# Antibody design against a glutaredoxin domain

The target is a glutaredoxin domain-containing protein from Chloroflexota.

Target sequence: MINETLEPIIMYKSTTCPHSWSVERWLKSKNINTTFINIDKEPGARAVVQSLNNGYASVPTLIFPDGTQLTEPSFRQLRHKLGIQSPTLSQRLKGLFGR

Starting antibody, with the heavy chain (HC) and light chain (LC) each numbered sequentially: VH: EVKLVESGGGLVKPGGSLKLSCTASGIISKKYYMSWVRQIPEKRLEWVASIVLDVWLRYPDSVKGRFTISRDNVRNILYLQMSSLRSEDTALYYCARGFYFLYWGQGTLVTVSS VL: DIVMTQAAFSNPVTLGTSASISCRSTKSLQNSNGQDNLYWYLQKPGQSPQLLIYQVSNRASGVPDRFSSSGSGTDFTLRISRVEAEDVGVYYCAQHTESQWTFGGGTKLEIK

Structure prediction before any mutation:
Amino acid sequence: MINETLEPIIMYKSTTCPHSWSVERWLKSKNINTTFINIDKEPGARAVVQSLNNGYASVPTLIFPDGTQLTEPSFRQLRHKLGIQSPTLSQRLKGLFGR
Amino acid sequence: EVKLVESGGGLVKPGGSLKLSCTASGIISKKYYMSWVRQIPEKRLEWVASIVLDVWLRYPDSVKGRFTISRDNVRNILYLQMSSLRSEDTALYYCARGFYFLYWGQGTLVTVSS
Amino acid sequence: DIVMTQAAFSNPVTLGTSASISCRSTKSLQNSNGQDNLYWYLQKPGQSPQLLIYQVSNRASGVPDRFSSSGSGTDFTLRISRVEAEDVGVYYCAQHTESQWTFGGGTKLEIK
């Protein structure tokens, strides 16, 4: 179950970051419990992100309830962290044809 | 599996100070939210303080400048330092974990009275 | 500063029937993502508050499906179908905007 915990992922984003928009859309499409914090609008949030990222205000930055962090993740990293794994069509076809 | 236990409440005179503690089970990441919320008897709940990464401290105007939230991440203890206490600060003080207060302790009572 | 308003008491309900609890805010709760950061808590007698609903309509783990919540902007409603004796307590709405939390005054659910 993707959403077995009630505590939200905390995702720091910015107003004009395309990567933040795409990760946000993906998380919402999967009904993943997430709270979004816009570092351009929430006082002090930029300093938090800079503290998390060695001085850089890198977004999106995700904090999971277990305390782990993903900064500017790929969708592969997101699926791995959240346990969302499905066989590819290629993998299914290989099984069908003995490859 | 999160368990929170508050302590340090008691009777204090107006103008006095008191430091509350909250001991948390397990290791609590400083990257995640911890808060204090109080309840005036038979009255509303009132958020009092939140902390993230020891650098993002938030308070309502009612306590700003008088209350300080802090924590010891090694010992898993959350603190609330209260000063210049007033009768309206009389309440049951809860420690809470999570962005929207998912885990609550049982509270510690603070009574501010002459 | 956003004020959350609730009536102090619900209309009394008969066990097994439905109850509705209203919550109103002085300003829209919609955040930059089009979501309303509106939460519901139940405090049963002698207990700490517990989360029922997060972000308007999502039930917390373990909360029965007879609890539902709806609304947007400034007007929100918690509905309890088939009210049971264990539902007795005070229901609080809460909002989060710009890293500030405020709670409603609580609505006591009355049976009978």

All structures and binding effects here are model predictions, not experimental findings.

## The light-chain loops and CDR-H3

LC Glu98, in CDR-L3, only grazes target Glu42. What comes of changing glutamate 98 to aspartate? The variant outperforms the starting antibody in silico and becomes the parent sequence. The shorter acid sits near the like charge of Glu42, and HC Arg97 stops packing on target Glu7, so the contacts do not explain the gain.

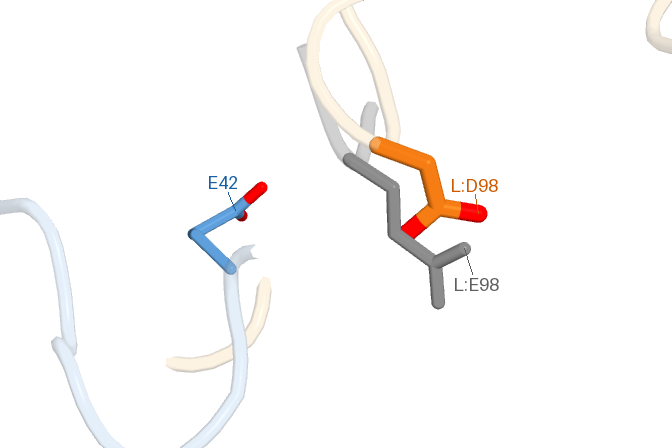
LC glutamate 98 to aspartate beside target Glu42, with the old side chain gray, the new one orange and the target blue. Dashes in these pictures mark polar contacts in a single prediction; only those that persist from model to model count as bonds in the text.

In CDR-H3, HC Tyr100 packs on target Pro8 and hydrogen-bonds to the target's Asn33 and Leu6 backbone, while HC Tyr103 rests on target Glu7. What if a trial changes tyrosine 100 to histidine and tyrosine 103 to glutamine? The pair badly underperforms the parent sequence in silico. The model cannot place the antibody with confidence, and neither change can be blamed individually.

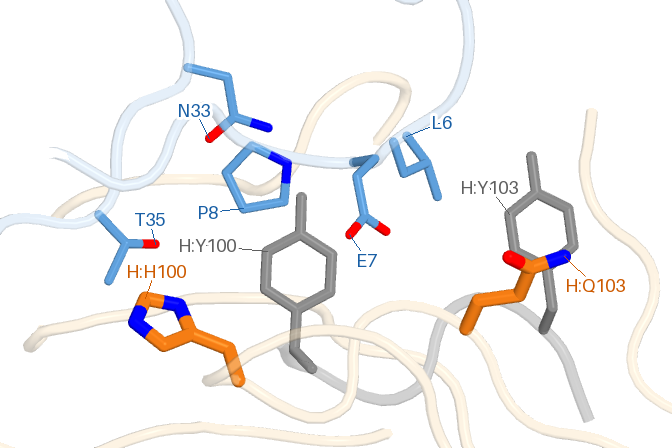
HC tyrosine 100 to histidine and tyrosine 103 to glutamine, with target Leu6, Glu7, Pro8 and Asn33.

How does HC tyrosine 100 to threonine fare, given the ring's contacts with target Leu6, Pro8 and Asn33? In silico, it underperforms by a wide margin. Threonine still packs on Pro8, but both hydrogen bonds vanish, probably because its hydroxyl lies too close to the main chain to reach those partners.

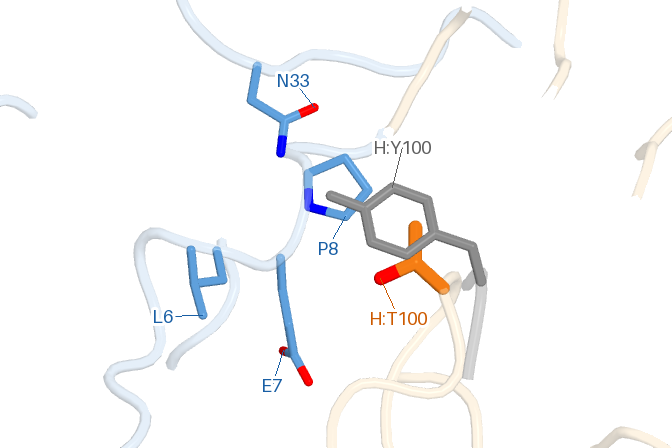
HC tyrosine 100 to threonine, with target Leu6, Pro8 and Asn33.

LC Asn33, in CDR-L1, hydrogen-bonds to target Lys13. What does asparagine 33 to serine do? It outperforms the parent sequence in silico and is carried forward. Serine keeps the Lys13 bond, adds one to target Glu24, packs on target Phe36 and bonds through its backbone to target Lys28. The smaller polar side chain seems to let the loop settle closer.

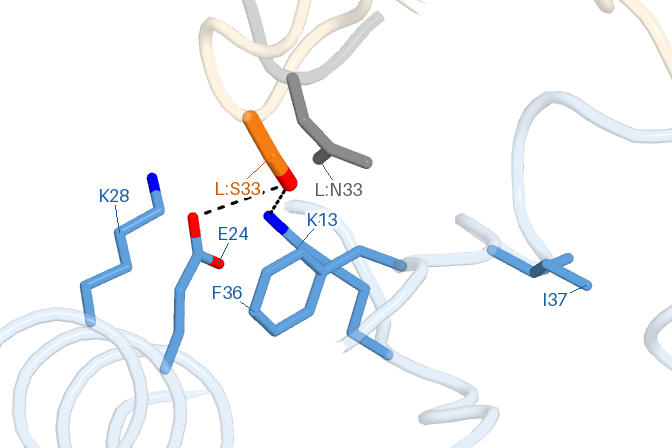
LC asparagine 33 to serine, with target Lys13, Glu24, Lys28 and Phe36.

HC Tyr100 now packs on target Leu6 as well as Pro8, with its hydrogen bonds intact. What follows from tyrosine 100 to asparagine? The design underperforms severely in silico. Asparagine scarcely reaches Pro8, and HC Tyr32 shifts away from target Glu7, Pro8 and Ile10. A polar group without the ring's length and bulk appears insufficient.

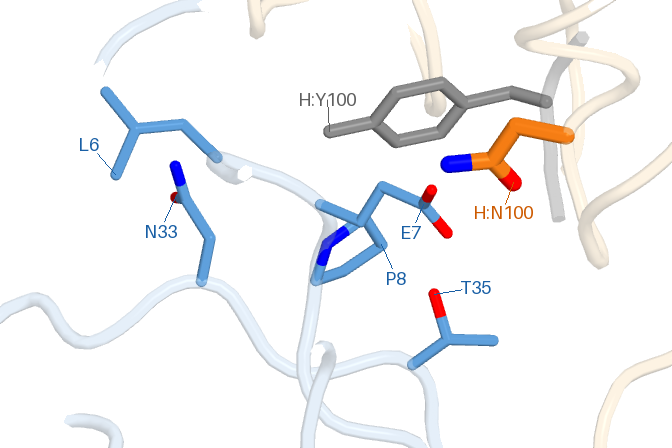
HC tyrosine 100 to asparagine, with target Leu6, Pro8 and Asn33.

## Around the heavy-chain aromatics

HC Tyr32, in CDR-H1, lies against target Glu7, Ile10, Phe64 and Pro65 and hydrogen-bonds to the target's Pro8 backbone. What happens with tyrosine 32 to aspartate? This change underperforms in silico. Aspartate finds no stable partner, and HC Arg97 loses its bond to the Pro65 backbone. A short acid is probably ill suited to a largely nonpolar patch bordered by a glutamate.

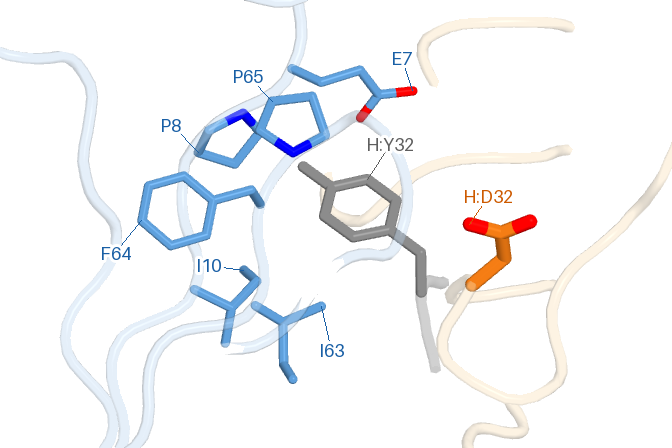
HC tyrosine 32 to aspartate, with target Glu7, Pro8, Ile10, Phe64 and Pro65.

HC Phe99, in CDR-H3, covers target Pro8 and the strand residues Ile10 and Thr35. How does phenylalanine 99 to serine compare? It heavily underperforms the parent sequence in silico. Serine only brushes these residues, and HC Tyr33 also comes off Ile10, suggesting that the ring fills space at the heart of a hydrophobic cluster.

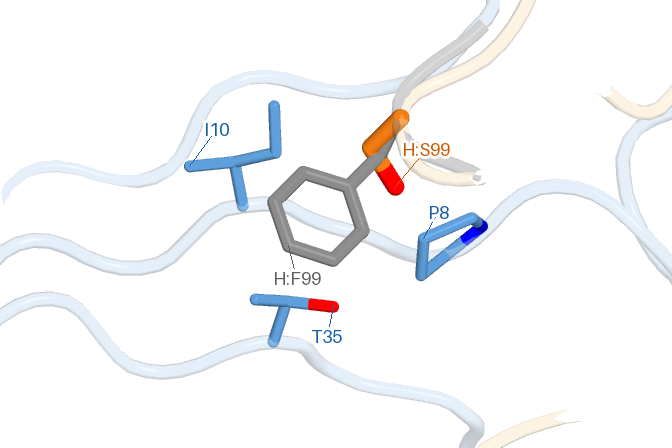
HC phenylalanine 99 to serine, with target Pro8, Ile10 and Thr35.

HC Ser29, in CDR-H1, skims target Gly67. HC Trp56, in CDR-H2, packs on target Ile37, Gly44, Ala45 and Val48 and bonds to the target's Pro43 backbone. What results from serine 29 to threonine with tryptophan 56 to tyrosine? Together they outperform the parent sequence in silico, and both are kept. Threonine packs on Gly67, while tyrosine retains just Gly44 and Val48. HC Val52 and Val55 gain contacts with target Val48 and Ser51, respectively, and LC Asn31 bonds to the target's Phe36 backbone. The smaller ring may let CDR-H2 approach the helix, but the credit cannot be divided.

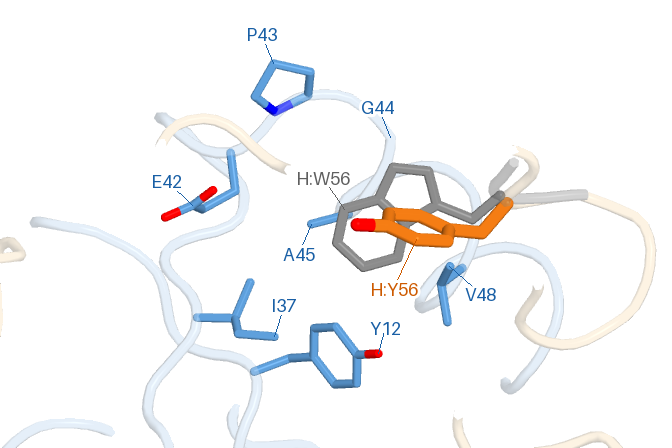
HC tryptophan 56 to tyrosine, with target Ile37, Pro43, Gly44, Ala45 and Val48.

HC Tyr103 leans on target Glu7, while LC Ser32, in CDR-L1, bonds to target Asn38 and packs on target Lys41. What about tyrosine 103 to isoleucine with serine 32 to asparagine? In silico, the combination greatly underperforms. Isoleucine hardly meets Glu7, asparagine keeps only Lys41, and HC Tyr100 loses its bond to the target's Leu6 backbone. Either change could be responsible.

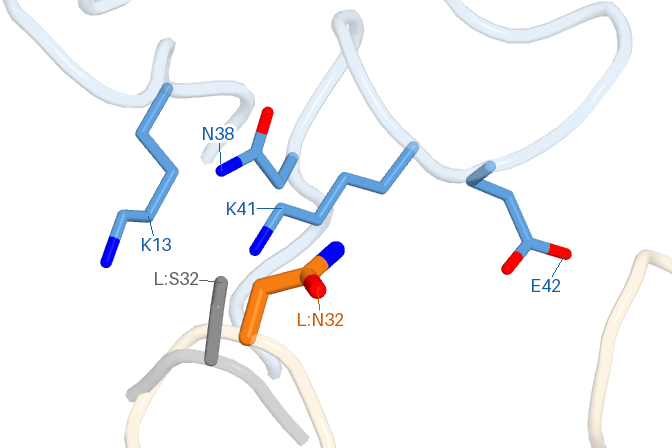
LC serine 32 to asparagine, with target Asn38 and Lys41.

HC Leu102, in CDR-H3, sits against target Leu6 and Glu7. What is the effect of leucine 102 to histidine? The variant underperforms sharply in silico. Histidine keeps Glu7 but loses Leu6, and CDR-H1 contacts rearrange. A flat, polar ring is probably a poor partner for the target's leucine.

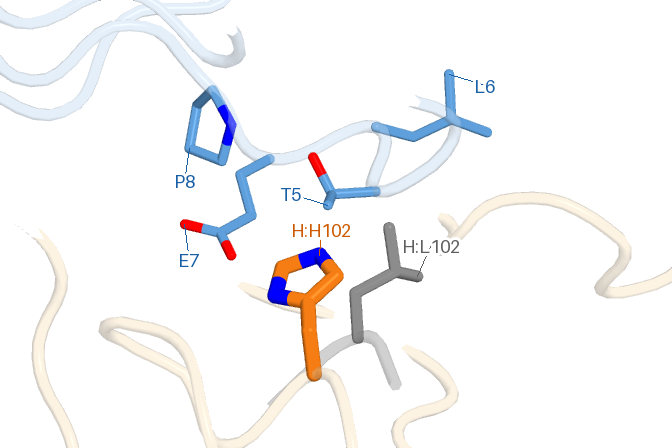
HC leucine 102 to histidine, with target Leu6 and Glu7.

## CDR-H2 and the neighboring contacts

HC Leu53, in CDR-H2, packs on target Leu52. Where does leucine 53 to arginine leave the design? It performs about the same in silico, and the parent sequence stays. Arginine keeps Leu52 and hydrogen-bonds to the target's Gln69 and Gly67 backbone. However, HC Ile27, Thr29 and Lys31 lose packing on target Asp66, Gly67 and Leu52, respectively, so gains and losses may cancel.

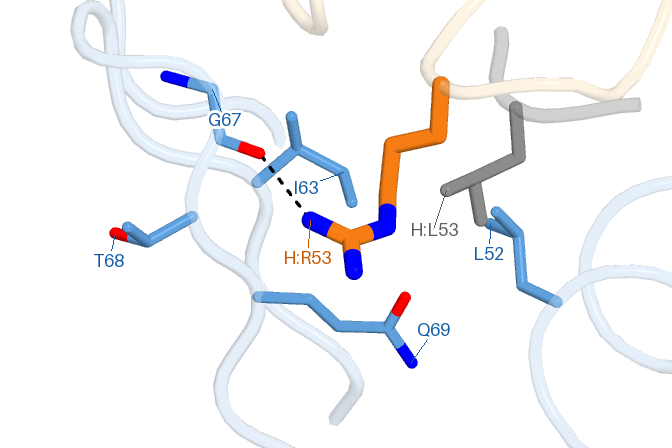
HC leucine 53 to arginine, with target Leu52, Gly67 and Gln69 and the old antibody laid onto the new pose.

HC Leu102 touches target Leu6 and Glu7, and the framework residue LC Tyr54 touches target Asn33. How do leucine 102 to methionine and tyrosine 54 to phenylalanine fare together? They underperform in silico. Both keep their partners, so the direct contacts offer no explanation. Elsewhere, HC Tyr32 leaves target Phe64 and LC Asn31 loses its bond to the target's Phe36 backbone, which may contribute.

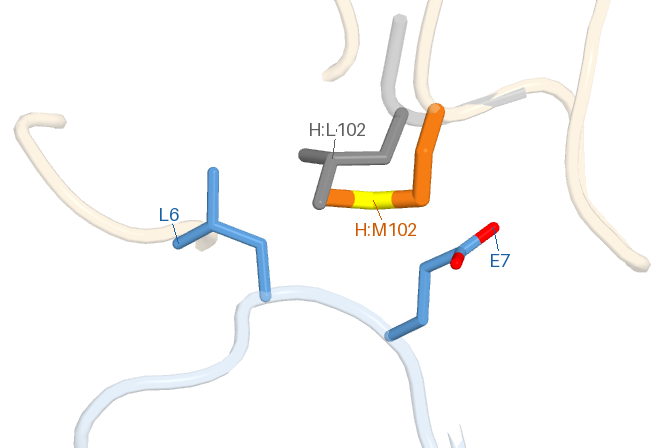
HC leucine 102 to methionine, with target Leu6 and Glu7.

HC Tyr32 spans target Glu7, Ile10, Phe64 and Pro65 while bonding to the Pro8 backbone. What does tyrosine 32 to leucine bring? Leucine underperforms tyrosine in silico. It makes only glancing contacts and cannot supply the side-chain hydrogen bond. Taken with the aspartate trial, this suggests that the site needs tyrosine's reach and shape, beyond mere hydrophobicity.

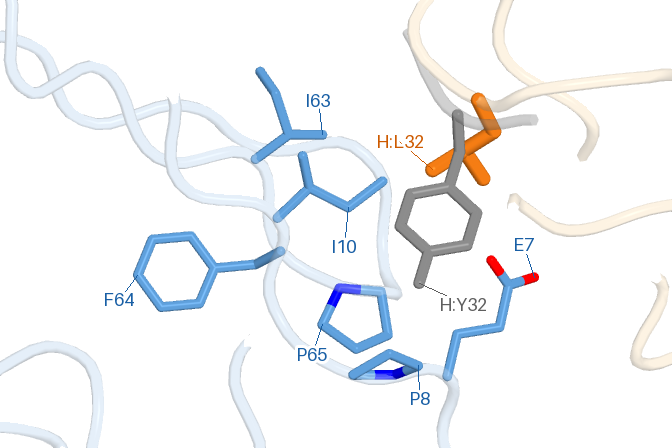
HC tyrosine 32 to leucine, with target Glu7, Pro8, Ile10, Phe64 and Pro65.

HC Phe99 now rests on target Ile10 and Thr35. What comes of phenylalanine 99 to alanine? The result is a design that far underperforms the parent sequence in silico. Alanine, like serine, hardly reaches the strands. Since polar and nonpolar replacements fare alike, lost bulk is the likely cause.

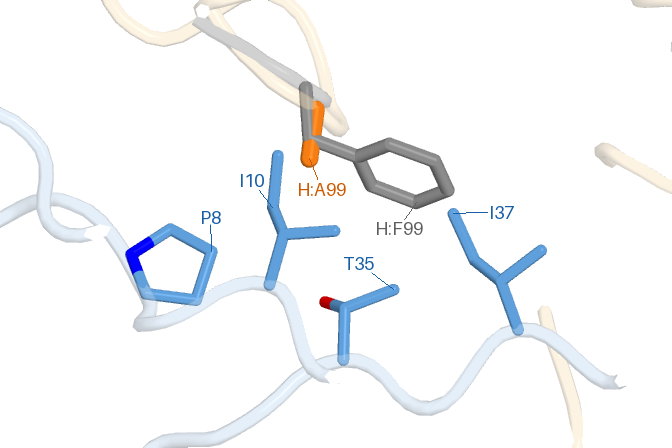
HC phenylalanine 99 to alanine, with target Pro8, Ile10 and Thr35.

HC Tyr56 packs on target Gly44 and Val48, and HC Gly98, in CDR-H3, just brushes target Glu7. What if a trial combines tyrosine 56 to glycine with glycine 98 to leucine? In silico, it underperforms drastically, and no reliable pose emerges. Removing the ring could cost packing, and leucine could crowd CDR-H3, but these possibilities cannot be separated.

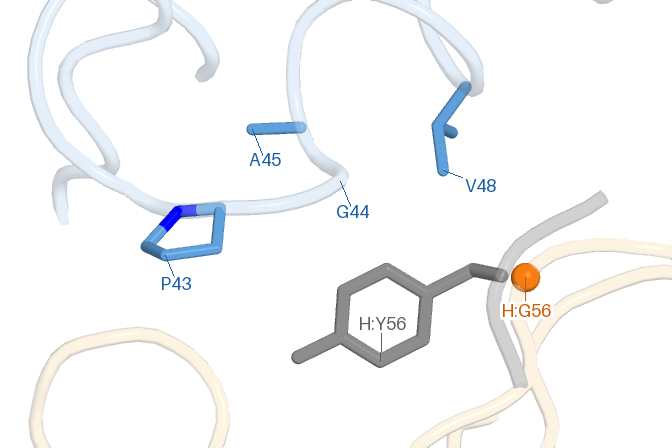
HC tyrosine 56 to glycine, with target Gly44 and Val48 and the variant laid onto the earlier design's pose.

HC Tyr32 covers the patch around target Ile10 and Pro65, while LC Asp98 bonds through its backbone to the like-charged target Glu42. What happens when tyrosine 32 to leucine accompanies aspartate 98 to glutamate? The pair underperforms in silico. Glutamate keeps the backbone bond and packs on target Pro43, but leucine merely grazes target Glu7. The leucine change alone also underperforms, so it probably suffices to explain the outcome.

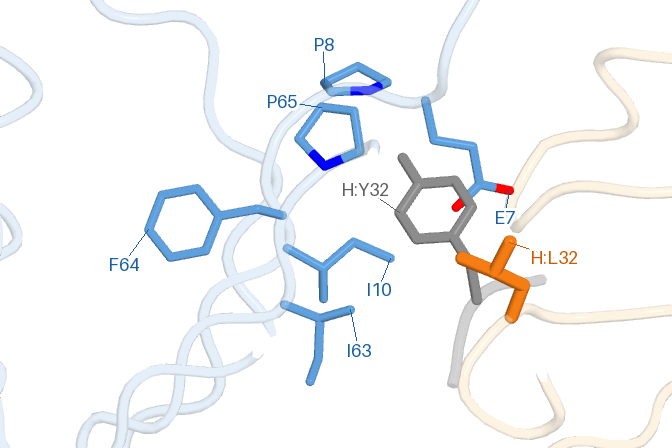
HC tyrosine 32 to leucine, with target Glu7, Pro8, Ile10, Phe64 and Pro65.

HC Tyr100 still packs on target Pro8 and bonds to the target's Asn33 and Leu6 backbone. How does tyrosine 100 to isoleucine compare? It underperforms the parent sequence in silico, though less steeply than threonine or asparagine did against theirs. Isoleucine keeps Pro8 but neither hydrogen bond. Nonpolar bulk seems to replace only part of what tyrosine provides.

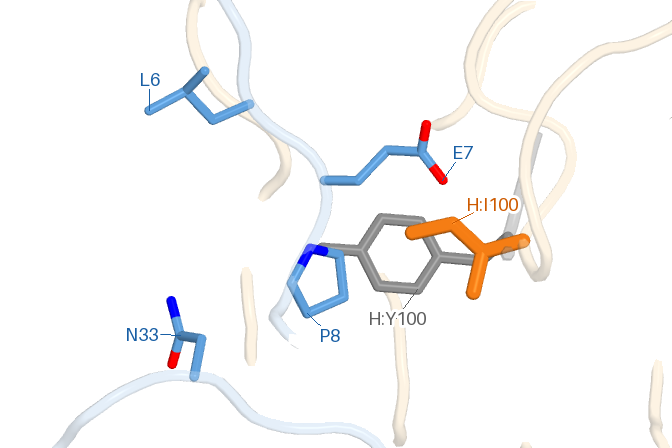
HC tyrosine 100 to isoleucine, with target Leu6, Pro8 and Asn33.

## The resulting interface

The best design carries LC glutamate 98 to aspartate, LC asparagine 33 to serine, HC serine 29 to threonine and HC tryptophan 56 to tyrosine. It far outperforms the starting antibody in silico, and its interface is predicted with confidence.

Final sequence: VH: EVKLVESGGGLVKPGGSLKLSCTASGIITKKYYMSWVRQIPEKRLEWVASIVLDVYLRYPDSVKGRFTISRDNVRNILYLQMSSLRSEDTALYYCARGFYFLYWGQGTLVTVSS VL: DIVMTQAAFSNPVTLGTSASISCRSTKSLQNSSGQDNLYWYLQKPGQSPQLLIYQVSNRASGVPDRFSSSGSGTDFTLRISRVEAEDVGVYYCAQHTDSQWTFGGGTKLEIK

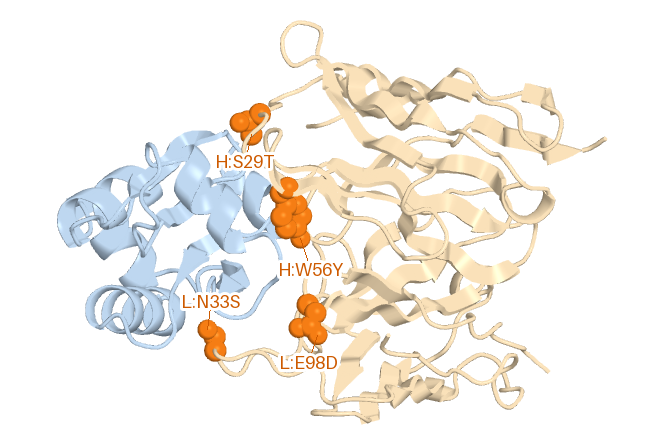
The final complex, with the target pale blue, the antibody pale orange and the changed side chains as orange spheres.

The predictions favor a heavy-chain core of large side chains over the target's Leu6 to Ile10 stretch and the nearby Thr35 and Pro65. HC positions 32 and 100 favor tyrosine, which combines broad packing with a far-reaching hydroxyl. HC position 99 favors phenylalanine's bulk, and HC position 102 favors leucine against target Leu6. HC Arg97 forms a salt bridge with target Glu7, though it is never varied, and HC Tyr103 is changed only in pairs.

Around this core, the predictions favor somewhat smaller residues: serine at LC 33 near target Lys13 and Glu24, aspartate at LC 98 for unclear reasons, and tyrosine at HC 56 by target Val48, supported only together with HC Thr29. HC position 53 accepts leucine or arginine. The predictions argue against shrinking the core aromatics, putting an acid at HC 32 or histidine at HC 102, and assuming that extra hydrogen bonds alone make a better design.